Designing an antibody against a DUF211 domain-containing protein

How does an antibody grip a surface where carboxylates lie beside hydrophobic side chains? Acidic groups need polar partners to replace the water they lose, while their nonpolar neighbours need close-fitting cover. A site built largely of strands on a DUF211 domain-containing protein from Gammaproteobacteria poses this problem.

The target sequence is: MAIIRRIILDVLKPHQPKASEFAMTLADLGNEYQVHLAVIEVDENTESVQLEIKAPNINFELVQAAIIDMGASLHSIDEVDAISQSKFSQQD

The starting antibody Fv is: VH: EVQLVESGGGLVQPGGSLRLSCAASGFPIRKFGMNWVRQAPGKGLEWVGEIKSRIKGDTTHYAESVKGRFTISRDDSKNSLYLQMNSLKTEDTAVYYCARRGAVEYLFKNDELNEAPWGQGTTVTVSS VL: DIVMTQTPLSLSVTPGQPASISCKSSQSVVTSNGYTLFNWVLQKPGQSPQRLIYEASNRASGVPDRFSGSGSGTDFTLKISRVEAEDVGVYYCMQQYKLTTFGQGTKLEIK

Predicted starting complex, target first:
């Protein structure tokens, strides 16, 4: 069974929550989540941000739901690193 | 290195059309807001218009002086910005610059990504 | 919409002396979470414009520390602590809060 270890996302967020609070909320979604947030562009109402999330097993649906819950929108998935959990599970 | 290079300027008669190009290198143009700015001989800088980044819907906005006559577009596969100028007037005579909207510094420690580059300009002369 | 008004429009300075340029916007250029979308731009003779100060007070890469920006809301100031010959050119304030607008420019000359 394949799992996601790393994603890079383009996200459009409102000015609130602040970038720090936004990143911390995402980091709290699961065990050993490492979140890097870069603000790319700021205008009157919004910020475009790039998110990198690394974790042993990323729950992408939970990440997407949290983004939406904070009033932001996911616009692209730029990178995804997936791995197999076991080389010997191929028998299935 | 981050670089912008304009081309396509020249001499054109009033009522004519011209298409300017701006080739970008060192960054993906789709991820940044892009601007056209002009400078008439002996005058100050005048904003012409913008195209927003892909994430902001590629929306365009124009100065009132060019609205309805000028169109900004972007070709992501060629990493290029365009300015289509129609119904040109003598007051459109200027050096035309393309410029990238600057990123917020605290998020880019790399000087190349935190630049707000301007091209060298291309000259448009509208004259009978 | 947002009008940027610079003063003075022309400035003649003896080398080594300070210079100060003011810019006033017709409305605030600060976002609700505190970003100030205000820049200073320099155009040296025969060159393209270049960013000098961003977010009102941060020097762009390669800009000497004799340049400083200050202000908030609608009132902004650029100071040069000790003018050098290479500082000649036209200085523009610029906002990018709502579209983009420039001040009229301040021409700095050495006397």
């Amino acid at each position: 069974m394949a799992i996601i270890r790393r994603i890079i996302l383009d996200v459009l967020k409102p000015h609130q929550p602040k970038a720090s609070e936004f990143a911390m909320t995402l980091a709290d979604l699961g065990n050993e989540y490492q979140v890097h947030l870069a603000v790319i562009e700021v205008d009157e109402n919004t910020e475009s941000v790039q998110l990198e999330i690394k974790a042993p097993n990323i729950n992408f649906e939970l990440v997407q739901a949290a983004i939406i819950d904070m009033g932001a929108s996911l616009h692209s998935i730029d990178e995804v690193d997936a791995i197999s959990q076991s080389k010997f599970s191929q028998q299935d | 290195e981050v670089q912008l290079v304009e081309s396509g300027g020249g001499l054109v008669q009033p009522g004519g059309s011209l298409r300017l190009s701006c080739a970008a290198s060192g960054f993906p143009i789709r991820k940044f807001g892009m601007n056209w700015v002009r400078q008439a001989p002996g005058k100050g800088l005048e904003w012409v218009g913008e195209i927003k980044s892909r994430i902001k819907g590629d929306t365009t906005h124009y100065a009132e002086s060019v609205k309805g006559r000028f169109t900004i577009s972007r070709d992501d596969s060629k990493n290029s910005l365009y300015l289509q100028m129609n119904s040109l007037k003598t007051e459109d005579t200027a050096v035309y610059y393309c410029a990238r909207r600057g990123a917020v510094e605290y998020l880019f420690k790399n000087d190349e990504l935190n630049e707000a580059p301007w091209g060298q300009g291309t000259t448009v002369t509208v004259s009978s | 919409d947002i009008v940027m008004t610079q003063t003075p429009l022309s400035l003649s300075v003896t080398p080594g002396q300070p210079a100060s340029i003011s810019c006033k916007s017709s409305q605030s250029v600060v976002t609700s979470n505190g970003y100030t979308l205000f820049n200073w731009v320099l155009q040296k003779p025969g060159q393209s414009p270049q960013r000098l100060i961003y977010e009102a007070s941060n020097r762009a890469s390669g800009v000497p520390d004799r340049f400083s920006g200050s202000g908030s809301g609608t009132d902004f100031t650029l100071k040069i602590s000790r003018v050098e010959a290479e500082d000649v050119g036209v200085y523009y304030c610029m906002q990018q809060y709502k579209l983009t607008t420039f001040g009229q420019g301040t021409k700095l000359e050495i006397k």

All structures and binding outcomes here are computed, not measured. Numbering is sequential along each chain. Antibody residues are marked heavy or light, and unmarked residues belong to the target. Each design is made from the best so far, the incumbent, and mutations carry forward only when their design replaces it.

The first design changes light N to Y at position 33, in CDR-L1. Engineered into the incumbent, this mutation is predicted to loosen binding greatly. The asparagine hydrogen-bonds to E47 and to the backbone and side chain of H15, whereas tyrosine only rests against H15 and Q16. The small amide probably supplies a polar fit that the ring cannot.

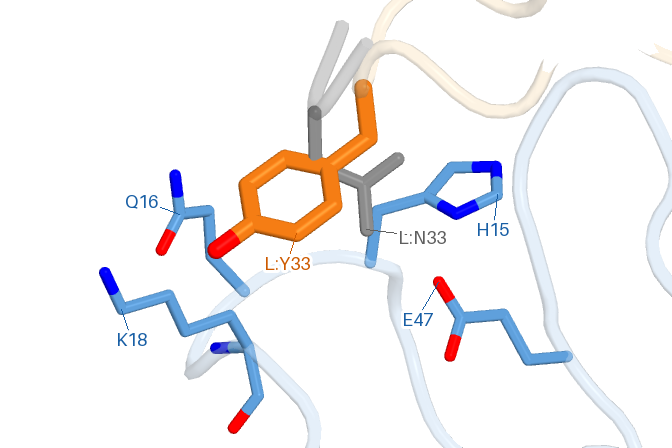
Light N to Y at position 33 near H15, Q16 and E47, with the old side chain gray, the new one orange and target residues blue. The close-ups each come from a single predicted structure, whose polar contacts are dashed; the description keeps to bonds found in a majority of the models.

Next come heavy K to N at position 52, light Y to R at position 97 and light K to N at position 98. Of incumbent and variant, the better predicted binder is the incumbent. Light R97 gains a salt bridge to E44, but light N98 gives up a marginal contact there, and heavy N52 loses the bridge to D43. The new charge pair apparently fails to cover the losses.

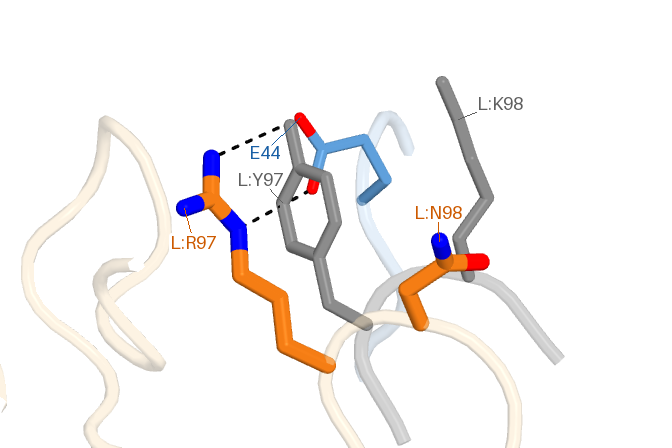
Light Y to R at position 97 and K to N at position 98, beside E44.

Now take heavy K to R at position 56, in CDR-H2. Next to the incumbent, this variant is predicted to bind better, and it takes over. Arginine keeps lysine's contact with L12 and its salt bridges to E41 and D43, adding hydrogen bonds to T46 and the backbones of E41 and T46. Since the charge is unchanged, the broader bonding reach of the guanidinium group is the likely advantage.

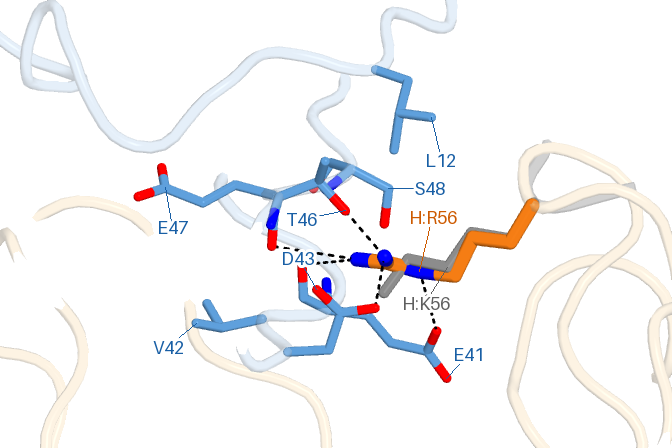
Heavy K to R at position 56, among L12, E41, D43 and T46.

With heavy G to V at position 33, in CDR-H1, predicted binding is plausibly about the same, so the incumbent stays. A backbone hydrogen bond to E41 gives way to packing. Heavy R30 gains a salt bridge to D78 while heavy R101 loses its hold on E41 and V42, and these changes may cancel.

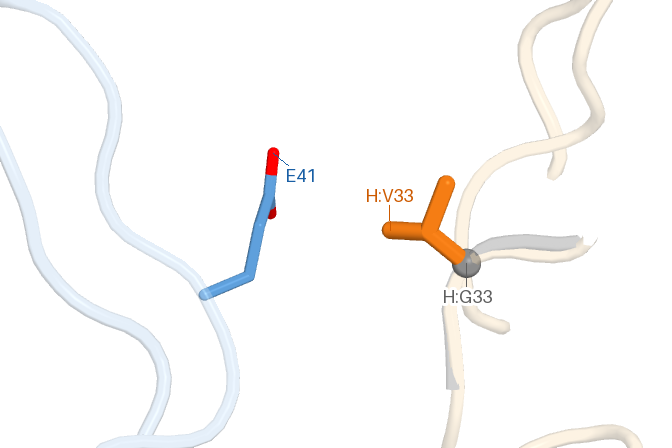
Heavy G to V at position 33 beside E41, with the old binder laid onto the new pose.

Consider heavy R to Y at position 56, heavy L to S at position 113 and light S to Q at position 32. Together they loosen modelled binding. Tyrosine still hydrogen-bonds to T46 but cannot form salt bridges with E41 and D43. Heavy S113 gains a hydrogen bond to Q50, and light Q32 remains peripheral. No single mutation can be blamed.

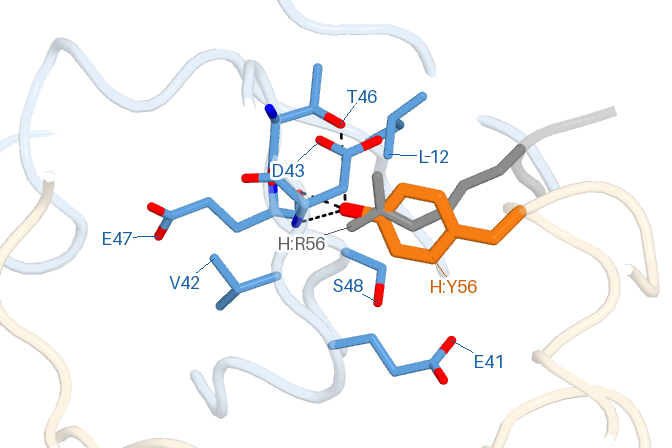
Heavy R to Y at position 56, among L12, E41, D43 and T46.

Another design combines heavy R to K at position 56 with three CDR-H3 mutations: A to V at position 103, E to W at position 105 and Y to S at position 106. Of the two designs, the incumbent is the better computed binder. Heavy W105 reaches A19 and V39, and heavy V103 keeps contact with I40. However, heavy S106 leaves the helix residues A19 and S20, and lysine lacks arginine's bonds to T46. That reversal probably contributes, given the earlier single mutation.

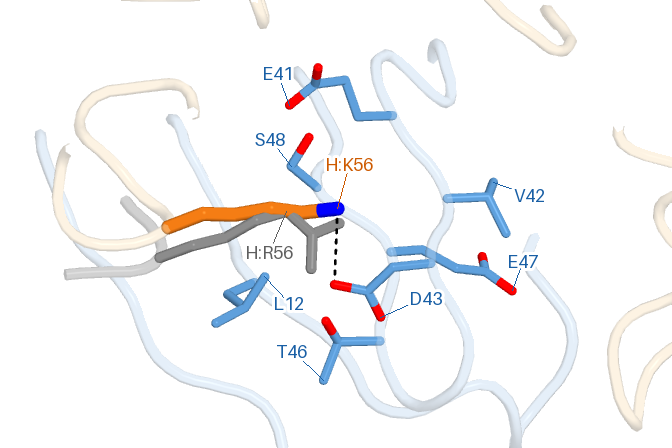
Heavy R to K at position 56, among L12, E41, D43 and T46.

Take heavy S to D at position 53, heavy R to Y at position 56 and light T to Y at position 31. The variant is predicted to bind about as well as the incumbent, which stays. Heavy Y56 now also lies against E47 and S48 and bonds to their backbones, while light Y31 trades H15 for V42, D43 and E44. Heavy D53 bonds to S48 but brings negative charge close to E41. Wider contact may offset that repulsion and the lost salt bridges.

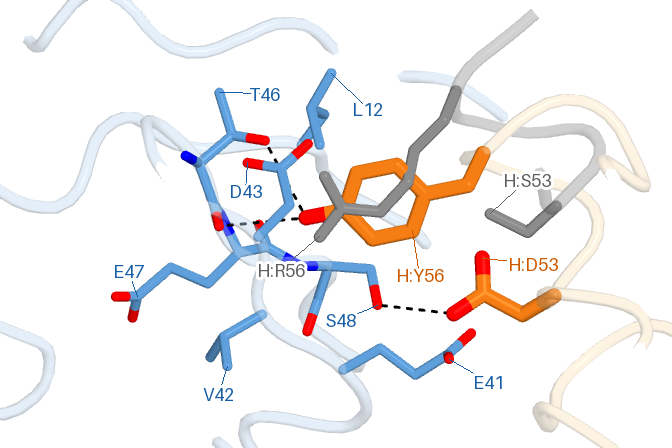
Heavy R to Y at position 56 and S to D at position 53, near E41, D43, T46 and S48.

With heavy R to T at position 101, heavy A to I at position 103 and light Y to R at position 97, the antibody is expected to bind worse. Threonine loses arginine's hydrogen bond to the V42 backbone, and isoleucine loses alanine's contact with I40. Light R97 again pairs with E44, seemingly without making up the difference.

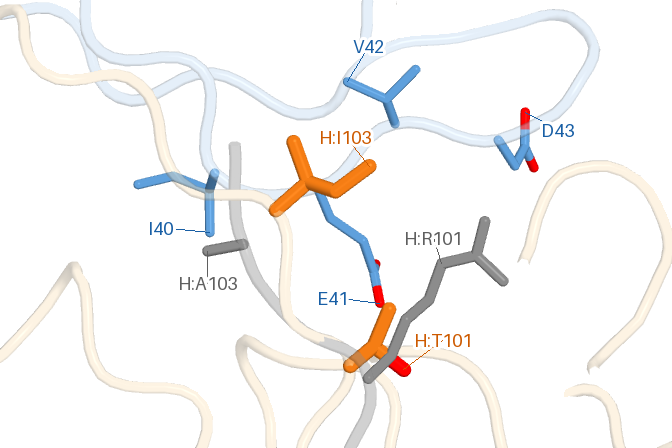
Heavy R to T at position 101 and A to I at position 103, near I40, E41 and V42.

Now combine heavy R to Y at position 101, heavy A to I at position 103, light T to N at position 31 and light N to F at position 33. Built into the incumbent, these weaken predicted binding. The heavy mutations again give up the V42 backbone bond and the I40 contact. Light N31 finds the D43 backbone, but light F33, though it lies across H15 and its surroundings, cannot make asparagine's hydrogen bonds. Either chain could account for the decline.

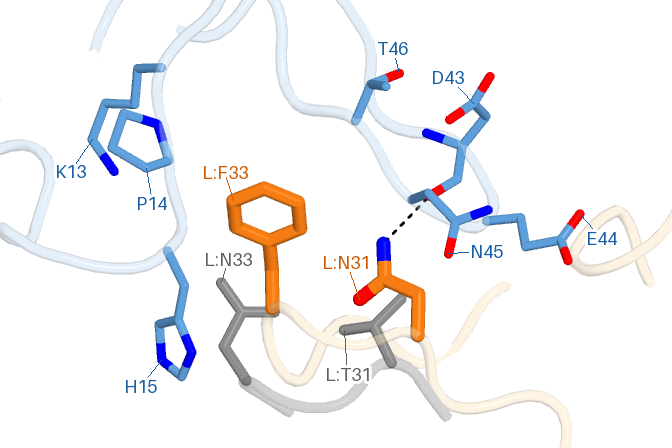
Light N to F at position 33 and T to N at position 31 near H15, D43 and E44, with the old binder laid onto the new pose.

The next design has heavy I to F at position 55, heavy E to D at position 105, heavy Y to L at position 106 and light S to F at position 32. The better predicted binder is the incumbent, by far. Heavy I55 nestles among D10, V11, L12, S48 and H75, and phenylalanine loses V11 and L12, suggesting a poorer shape match. Heavy L106 also leaves the helix. New contacts from heavy D105 to A38 and light F32 to Q16 do not appear to compensate.

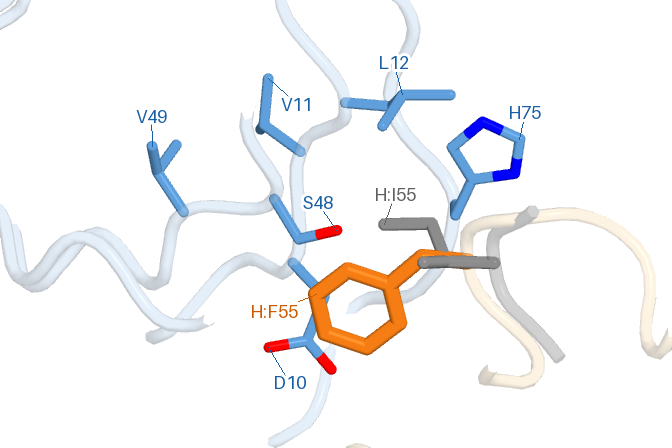
Heavy I to F at position 55, among D10, V11, L12, S48 and H75.

Consider heavy E to W at position 105, heavy A to S at position 116 and light Y to L at position 97. Compared with the incumbent, this variant is modelled to bind better and replaces it. The contacts explain little: heavy W105 only grazes V39, heavy S116 makes no lasting contact, and light L97 meets E44 as tyrosine does. Removing a negative charge near an acidic target may help.

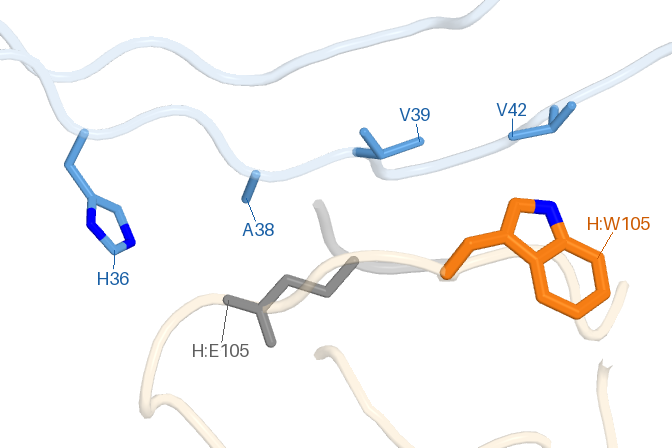
Heavy E to W at position 105, near H36, A38, V39 and V42.

With heavy R to H at position 56, heavy Y to S at position 106 and heavy K to E at position 109, computed binding is plausibly unchanged, and the incumbent stays. The pose shifts. Histidine replaces arginine's salt bridges with hydrogen bonds to D43 and S48, heavy S106 settles against A38, and heavy E109 stays off the target. A new bridge from heavy R30 to D78 may help balance the exchange.

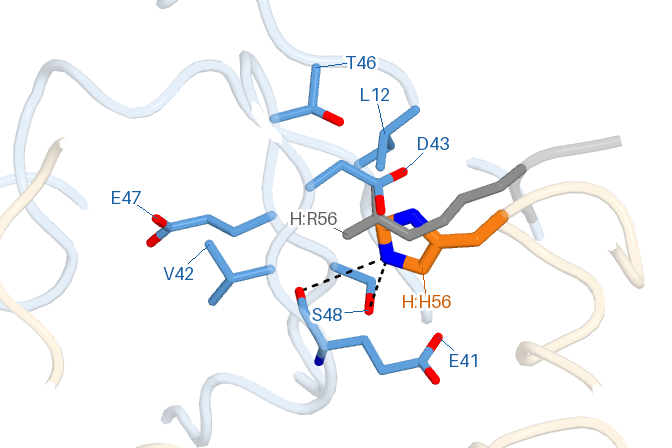
Heavy R to H at position 56, among E41, D43, E47 and S48.

Introduced alone, light T to L at position 31 loosens predicted binding. Leucine retains contact with H15 and reaches E44, but nearby light N33 loses its hydrogen bond to the H15 backbone. In this setting, the larger side chain may disturb its neighbour.

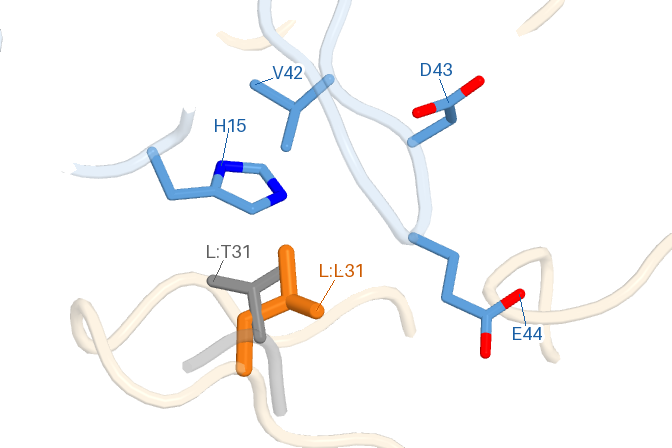
Light T to L at position 31, near H15 and E44.

Now light T to L at position 31 comes with heavy Y to S at position 106 and heavy K to D at position 109. The better predicted binder is the variant, which becomes the incumbent. Here leucine leaves H15 for V42, a natural hydrophobic partner. Heavy S106 only skims the target and heavy D109 has no stable contact, but heavy S53 gains hydrogen bonds to E41, and heavy K31 bonds to Q50. The effect of leucine may depend on its companions, or they may simply outweigh it.

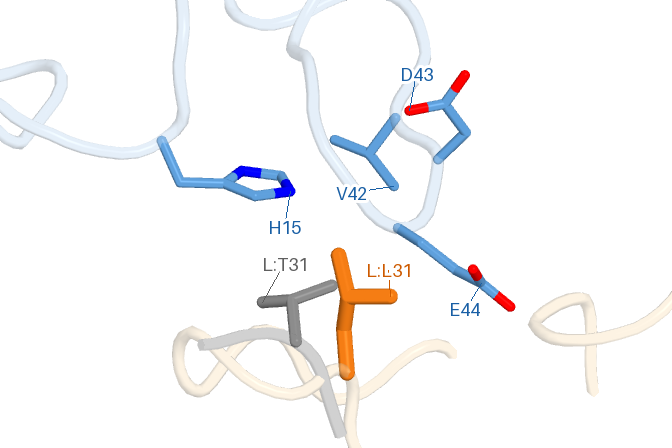
Light T to L at position 31, near H15, V42, D43 and E44.

Take heavy R to Q at position 101, heavy F to R at position 108, heavy L to M at position 113 and light Q to R at position 96. Next to the incumbent, this variant is expected to bind better, and all four mutations are kept. Heavy R101 has already lost steady contact, so glutamine sacrifices little. Heavy R108 keeps the contact with H36, heavy M113 keeps A38 and Q50, and light R96 brushes I40. Heavy S106 closes onto A38, but such small changes leave the gain largely unexplained.

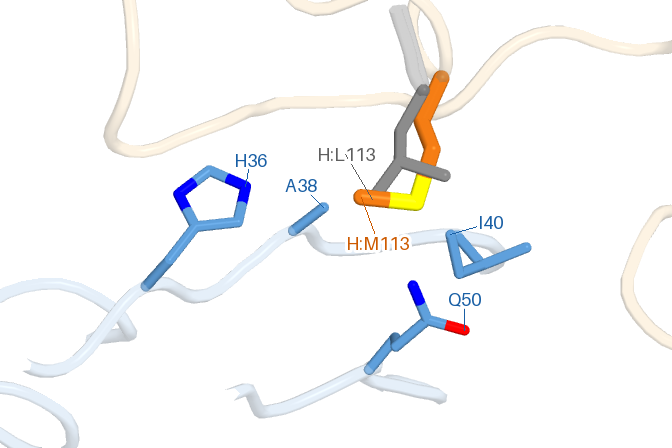
Heavy L to M at position 113, near H36, A38, I40 and Q50.

With the heavy mutations F to I at position 32, R to K at position 56, A to M at position 103 and L to I at position 107, the antibody is predicted to bind far worse. Heavy I32 and M103 still touch I40, and heavy I107 keeps its backbone bond to L37. Lysine retains D43 and T46 but loses the bonds to S48 and the E41 backbone, while heavy K31 releases Q50. The return to lysine is a likely contributor, though it is not isolated here.

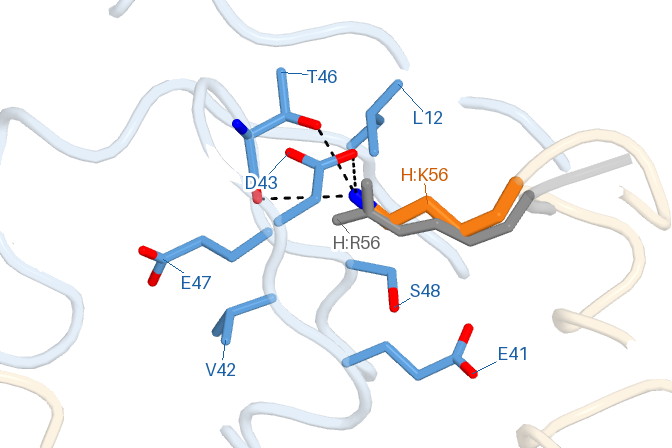
Heavy R to K at position 56, among E41, D43, T46 and S48.

The best design overall is the remaining incumbent, predicted to bind far better than the start, with a confidently modelled interface. It carries heavy R56, Q101, W105, S106, R108, D109, M113 and S116, and light L31, R96 and L97.

Its sequence is: VH: EVQLVESGGGLVQPGGSLRLSCAASGFPIRKFGMNWVRQAPGKGLEWVGEIKSRIRGDTTHYAESVKGRFTISRDDSKNSLYLQMNSLKTEDTAVYYCARQGAVWSLRDNDEMNESPWGQGTTVTVSS VL: DIVMTQTPLSLSVTPGQPASISCKSSQSVVLSNGYTLFNWVLQKPGQSPQRLIYEASNRASGVPDRFSGSGSGTDFTLKISRVEAEDVGVYYCMQRLKLTTFGQGTKLEIK

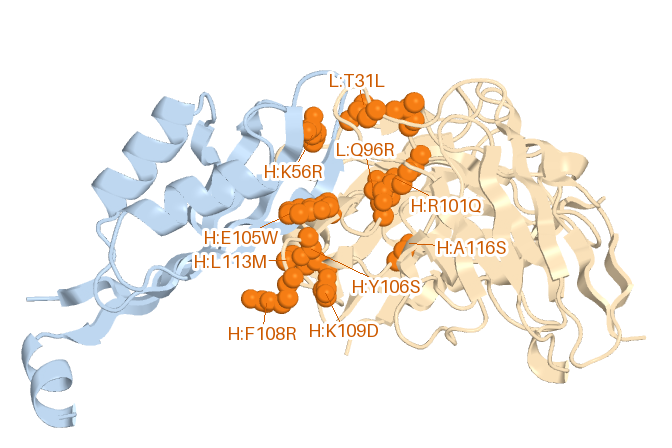
The final complex, with the target pale blue, the binder pale orange and side chains that differ from the start as orange spheres.

What does this target want? The predictions favor hydrogen-bond donors and well-placed positive charge at its acidic groups: heavy R56 and S53 around E41 and the adjoining loop, and heavy R30 and K31 at D78. They favor a branched aliphatic side chain at heavy 55 against V11 and L12, and a small amide at light 33 for H15 and E47. In the best model, heavy V104, W105 and L107 bond backbone to backbone with the strand containing L37 and V39. Nonpolar cover comes from heavy W105 at A19 and V39, heavy F32 and A103 at I40, and light L31, Y35 and L37 at V42.

The predictions most directly disfavor tyrosine at light 33 and lysine in place of arginine at heavy 56. Phenylalanine at heavy 55 or light 33, larger side chains at heavy 103 and arginine at light 97 are also suspect, though seen only alongside other mutations. Even on this acidic surface, they favor a fit to local shape and backbone over simply adding positive charge.